The target was a DNA-binding protein from Eubacteriales, possibly a single domain of a larger chain. The site lay across two helical stretches and the acidic C-terminal tail, and the binder was an antibody Fv with a heavy chain (HC) and a light chain (LC).

Target sequence: MSKSEKLPENIKPEMIGEKRYVRISEGARRYSVSPNTFRMMAAEAHAIIHVRRIVLIDTKMIDEYLEAFREE

Starting design: VH: QVQLVQSGAEVKKPGASVKVSCKASGYSLRYSVFSWVRQAPGQGIEWMGWINFEDGLTNYAQKVQGRVTMTTDRSTSTAYMDLRSLRSDDTAVYYCARAKGAYLFGELVIIPISVWGQGTTVTVSS VL: DVVMTQSPLSLPVTLGQPASISCRSSQSLLDSDGDNLLNWFQQRPGQSPRRLIYKASNRSSGVPDRFSGSGSGTDFTLKISRVEAEDVGFYYCMQDFDYRYTFGGGTKVEIK

Residues are numbered sequentially along each chain, and those without an HC or LC label belong to the target. All structures and outcomes here came from prediction rather than measurement, and real binding may differ.

At the start, HC CDR-H3 covered T37, M40, Y65 and F69, while CDR-H1 and CDR-H2 met near H46. The LC faced the tail residues E71 and E72.

The first design changed K to I at HC position 100, in CDR-H3, and was expected to be a weaker binder. The lysine had rested against A68 and hydrogen-bonded to the backbone of E67 and R70, where a helix ends. With isoleucine, the complex could not be placed reliably. Exposed carbonyls at a helix end suit a positive hydrogen-bond donor, which a hydrocarbon side chain probably could not replace.

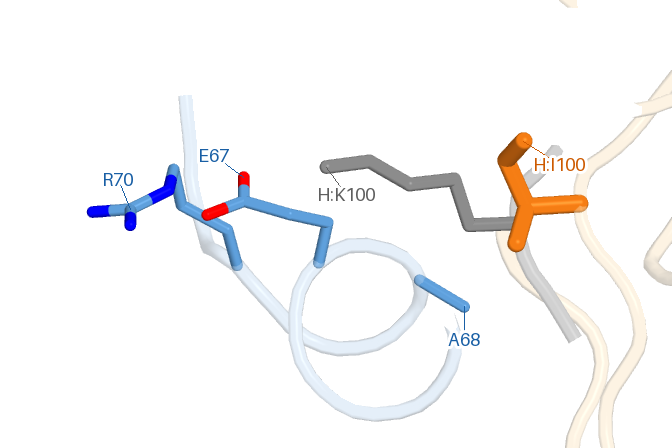
K to I at HC position 100 beside E67, A68 and R70, with the old side chain gray, the new one orange and target residues blue. In every panel, a dashed line is a polar contact in that particular model; some don't hold up in repeat predictions, and the text doesn't count them.

Two CDR-H3 changes came next, A to S at HC position 99 and L to F at HC position 104, and the result was expected to be a much stronger binder. Position 99 made no consistent contact either way. HC L104 had touched only F69, whereas the phenylalanine also reached T37 and M40. Elsewhere, HC R30 gained a hydrogen bond to the A45 backbone and HC Y103 settled against E44. The larger ring plausibly filled the hydrophobic surface better, although this design did not separate the changes. Both were carried forward.

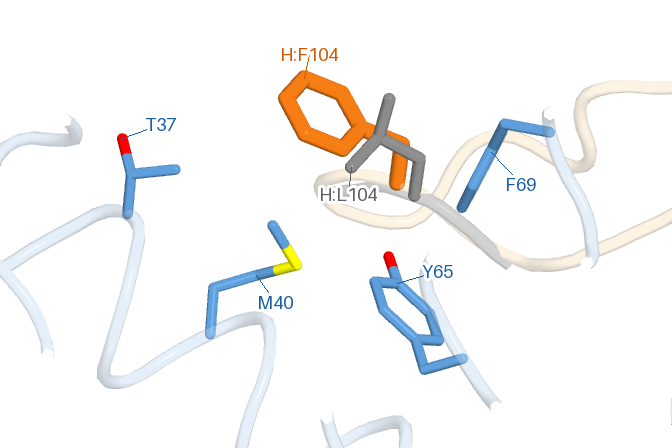
L to F at HC position 104, with T37, M40, Y65 and F69.

Changing Y to H at HC position 31, F to G at HC position 104 and F to I at HC position 105 gave what was expected to be a much weaker binder than the best design so far. HC Y31, in CDR-H1, had lain against E64, Y65 and A68, and the two phenylalanines had covered T37, M40 and F69 between them. No dependable pose remained. Losing so much aromatic surface was a likely cause, but no one change could be singled out.

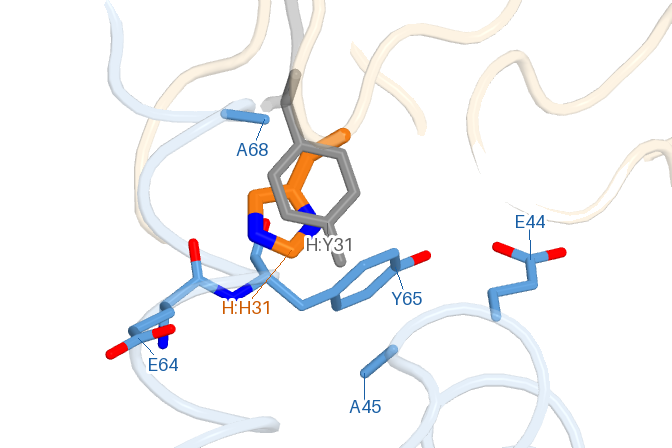
Y to H at HC position 31, with E44, A45, E64, Y65 and A68.

With I to L at HC position 111, in CDR-H3, the Fv was expected to be a stronger binder. The isoleucine had contacted F69. Leucine kept that contact and added E71, while HC S114 came to rest on E72. The two side chains are the same size, so moving the branch point outward presumably improved the fit where the helix gives way to the tail. The leucine was retained.

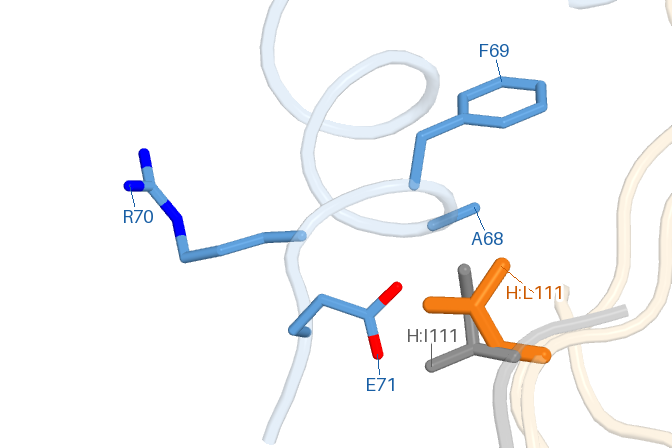
I to L at HC position 111, with A68, F69, R70 and E71.

The next design combined R to K at HC position 30, E to K at HC position 107 and D to N at LC position 35, and it was expected to be a stronger binder. In CDR-H1, the arginine had hydrogen-bonded to H46 and the A45 backbone, while lysine only grazed A45, H46 and E64. The hydrogen bond from HC E54 to H46, seen at the start, reappeared. The other two positions, in CDR-H3 and CDR-L1, had no persistent contact before or after, so contacts explained little. Removing two negative charges and adding a positive one may have suited this glutamate-rich site. All three changes joined the best design so far.

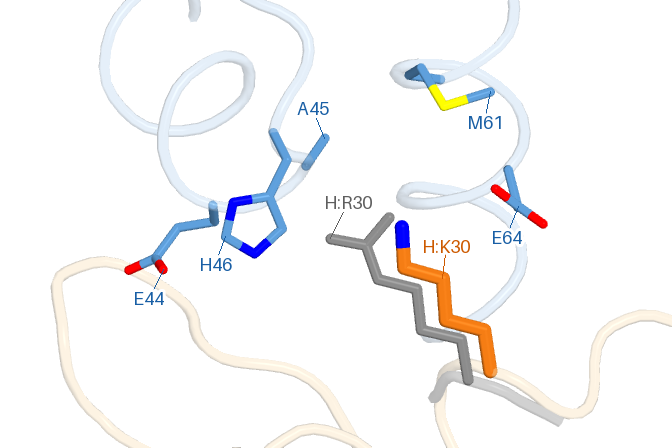
R to K at HC position 30, with E44, A45, H46, M61 and E64.

Reverting F to L at HC position 104 was expected to make a weaker binder. In the best design so far, the ring spanned M40 and F69, and leucine held on to F69 alone. This isolated change supported the idea that the longer reach of phenylalanine mattered, since a methionine and another aromatic ring are both good partners for it. The phenylalanine stayed.

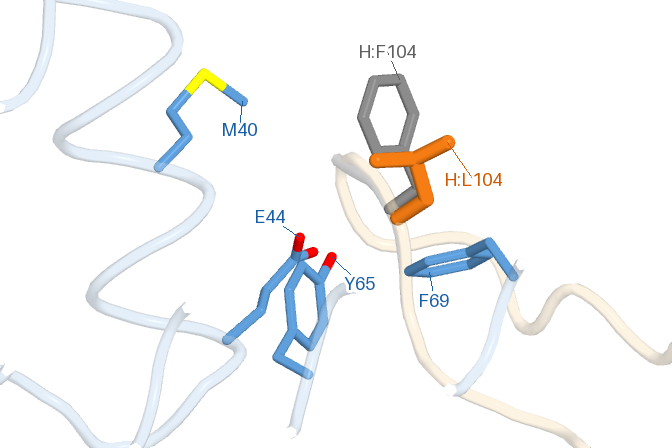
F to L at HC position 104, with M40, E44, Y65 and F69.

A much weaker binder was expected from changing Y to N at HC position 31. The tyrosine had stretched across E64, Y65 and A68, but asparagine reached only A68. HC Y103 also lost its contact with E44, and HC L111 its contact with E71. A short polar side chain apparently could not cover this helical face, and the more distant losses suggested that the ring helped to seat the whole Fv.

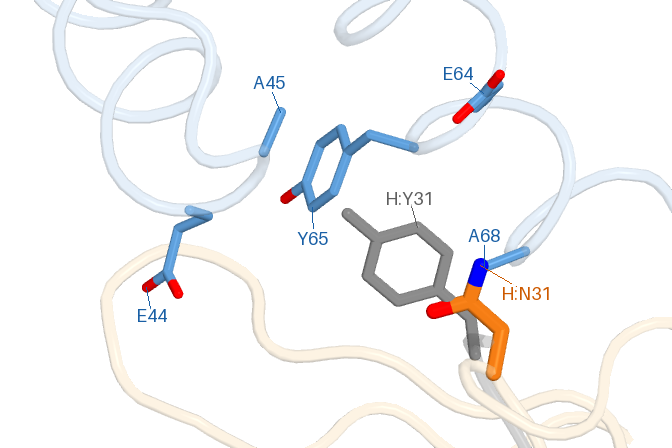
Y to N at HC position 31, with E44, A45, E64, Y65 and A68.

The design with Y to D at HC position 103, in CDR-H3, was expected to be a much weaker binder. The tyrosine had leaned on E44 while its backbone hydrogen-bonded to Y65. With aspartate, the prediction gave no trustworthy arrangement. Placing a carboxylate beside E44 probably introduced repulsion, along with the cost of shielding a charge from water.

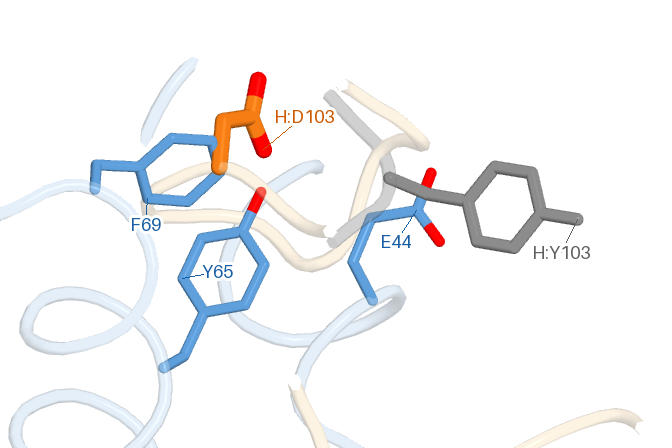
Y to D at HC position 103, overlaid on the earlier design's pose, with E44, Y65 and F69.

Together, A to K at HC position 102, F to L at HC position 105 and Y to I at LC position 54 were expected to yield a much weaker binder. HC A102 had sat against Y65 and F69, HC F105 against T37 and M40, and the framework residue LC Y54 against E71. The new pose was too uncertain to interpret. A long, charged lysine may have fitted badly against the target's aromatics, though two rings were removed at the same time.

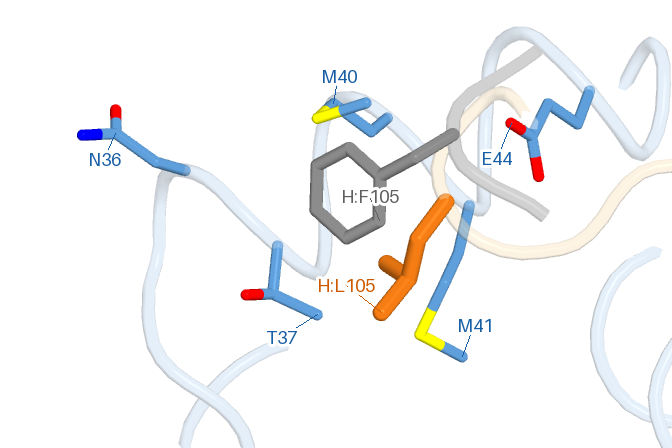
F to L at HC position 105, with N36, T37, M40, M41 and E44.

Another design carried Y to D at HC position 31, L to W at HC position 111 and Y to G at LC position 54, and was expected to be a much weaker binder. The original residues had contacted the helix from E64 to F69 and the tail at E71. Their replacements gave no reliable complex. Aspartate might have repelled E64, tryptophan might have crowded F69, and glycine left no side chain to meet E71, but these effects could not be separated.

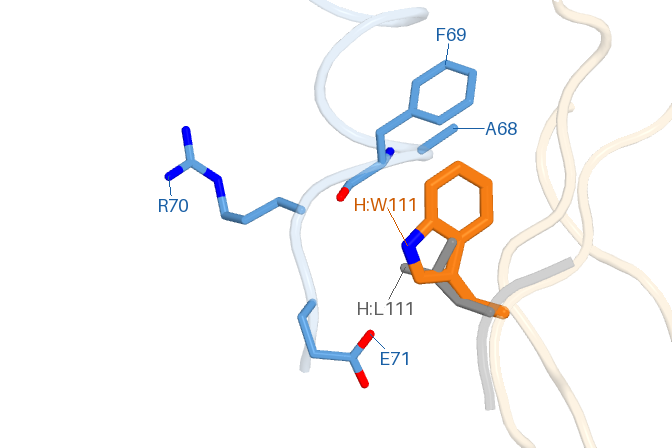
L to W at HC position 111, overlaid on the earlier design's pose, with A68, F69, R70 and E71.

When Y to V at HC position 31 was combined with A to Q at HC position 102 and Y to K at LC position 54, a much weaker binder was expected. The old contacts with E64, Y65, A68, F69 and E71 could not be assessed, because the Fv found no convincing placement. Valine lacks the reach of tyrosine, and glutamine needs more room than alanine. Any attraction between the new lysine and E71 was apparently not enough to compensate.

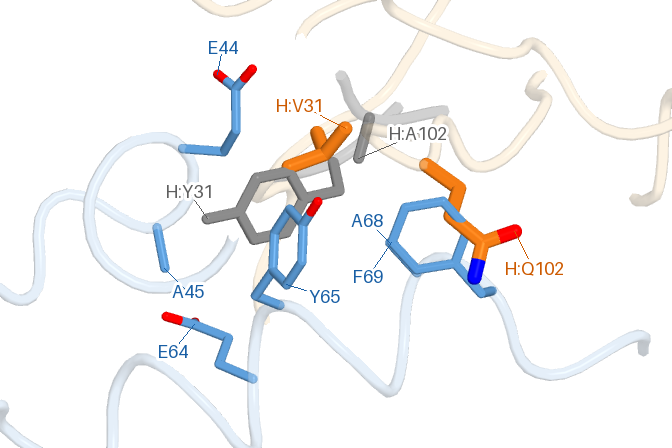
Y to V at HC position 31 and A to Q at HC position 102, overlaid on the earlier design's pose, with E44, A45, E64, Y65, A68 and F69.

Changing Y to V at HC position 103 was expected to leave the Fv about as strong a binder as the best design so far. Valine preserved both the packing on E44 and the backbone hydrogen bond to Y65. The ring therefore seemed dispensable, which made charge a likelier explanation than size for the earlier aspartate result. With no gain, the tyrosine was kept.

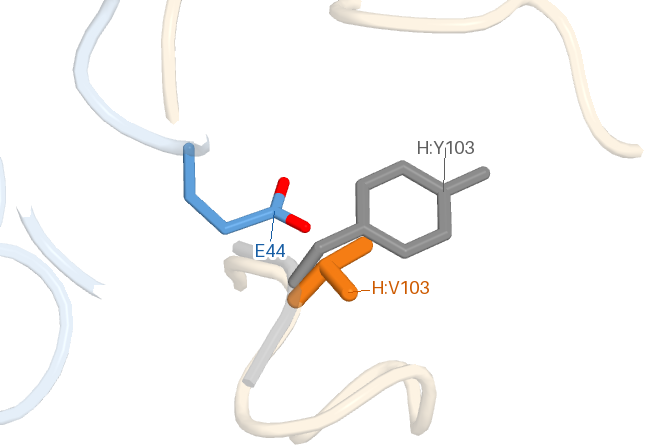
Y to V at HC position 103, with E44.

Pairing G to I at HC position 101 with F to L at HC position 105 produced a design expected to be a much weaker binder. The glycine had only brushed A68, and the phenylalanine had covered T37 and M40. Afterwards, no pose could be trusted. A branched side chain may have crowded the helix or restricted the CDR-H3 backbone, and the lost ring could also have contributed.

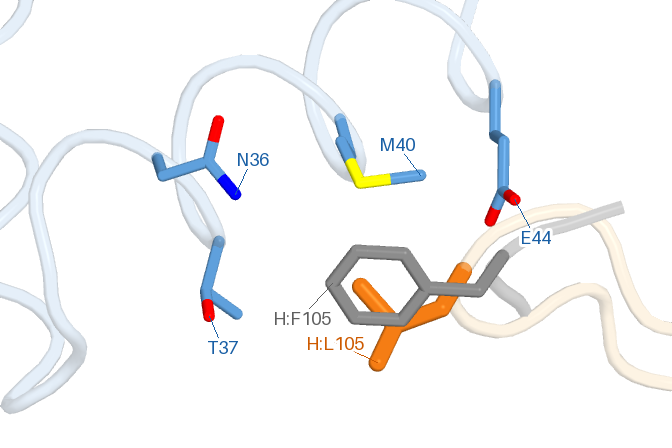
F to L at HC position 105, with N36, T37, M40 and E44.

With A to Y at HC position 102, F to P at HC position 105 and S to P at HC position 114, the design was expected to be a much weaker binder. These residues had met Y65 and F69, T37 and M40, and E72, respectively, and the new complex was left undetermined. Tyrosine may have been too bulky for the alanine's space, while two prolines could have distorted CDR-H3.

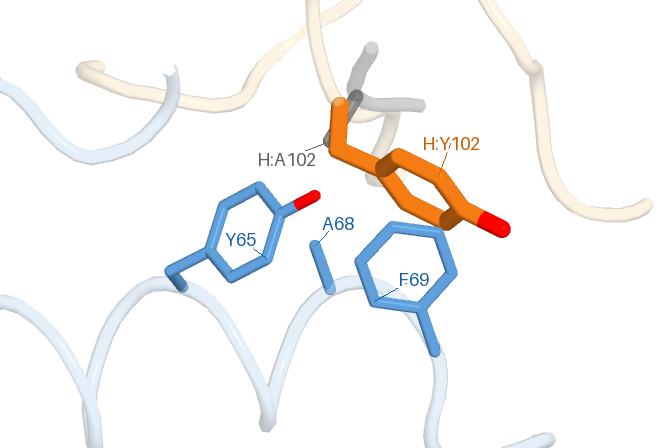
A to Y at HC position 102, overlaid on the earlier design's pose, with Y65, A68 and F69.

After P to T at HC position 112, in CDR-H3, the Fv was expected to be an essentially unchanged binder. Both residues only skimmed E71, which suggested a peripheral position where the rigidity of proline mattered little. The change was not adopted.

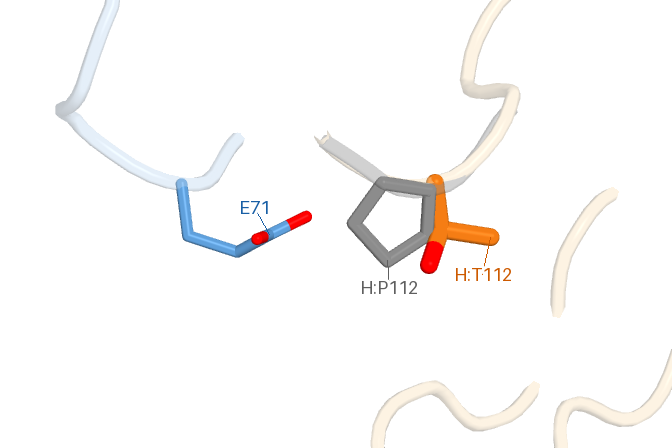
P to T at HC position 112, with E71.

Changing E to H at HC position 54, V to M at HC position 109 and Y to H at LC position 54 was expected to give a binder of similar strength. In CDR-H2, histidine hydrogen-bonded to H46 as glutamate had, and in CDR-H3, methionine took over the contact with F69. The LC histidine only glanced off E71 and E72, where tyrosine had packed against E71. Similar roles were mostly preserved, although small gains and losses might have cancelled. None of these changes was kept.

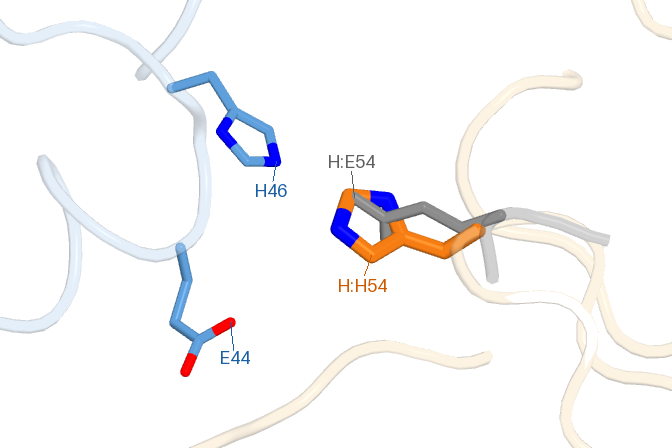
E to H at HC position 54, with E44 and H46.

The best design overall was expected to be a much stronger binder than the start, and its interface was predicted with confidence. It carried K30, S99, F104, K107 and L111 in the HC and N35 in the LC.

Final design: VH: QVQLVQSGAEVKKPGASVKVSCKASGYSLKYSVFSWVRQAPGQGIEWMGWINFEDGLTNYAQKVQGRVTMTTDRSTSTAYMDLRSLRSDDTAVYYCARSKGAYFFGKLVILPISVWGQGTTVTVSS VL: DVVMTQSPLSLPVTLGQPASISCRSSQSLLDSDGNNLLNWFQQRPGQSPRRLIYKASNRSSGVPDRFSGSGSGTDFTLKISRVEAEDVGFYYCMQDFDYRYTFGGGTKVEIK

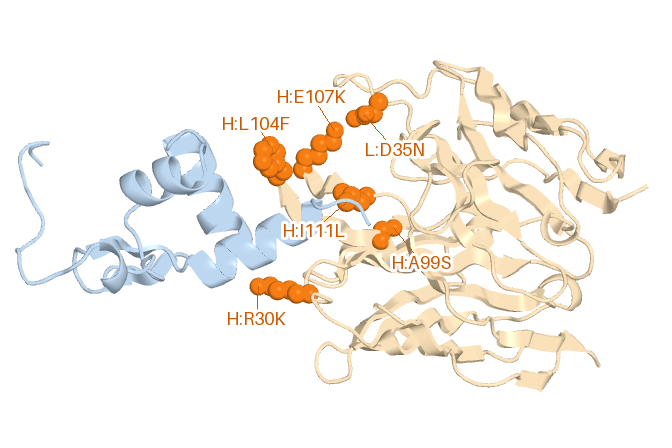
The whole final complex, with the target pale blue, the binder pale orange and side chains that differ from the start as orange spheres.

For this target, the predictions favored hydrophobic coverage of M40, Y65 and F69, edged by hydrogen bonds. The clearest preferences were tyrosine at HC 31 along the helix, lysine at HC 100 at the helix end, phenylalanine at HC 104 bridging M40 and F69, and leucine at HC 111 between F69 and E71. They also favored keeping HC G101 and A102 small and HC F105 aromatic, though these were only changed in combination.

HC 103 accepted either tyrosine or valine. Within one combined design, HC 54 tolerated another hydrogen-bonding partner for H46, and HC 109 another hydrophobic partner for F69. The predictions argued against an acidic side chain beside E44 and against shrinking the rings at HC 31 and 104, and more tentatively against bulk or new prolines in the contacting parts of CDR-H3 and negative charge around the rim.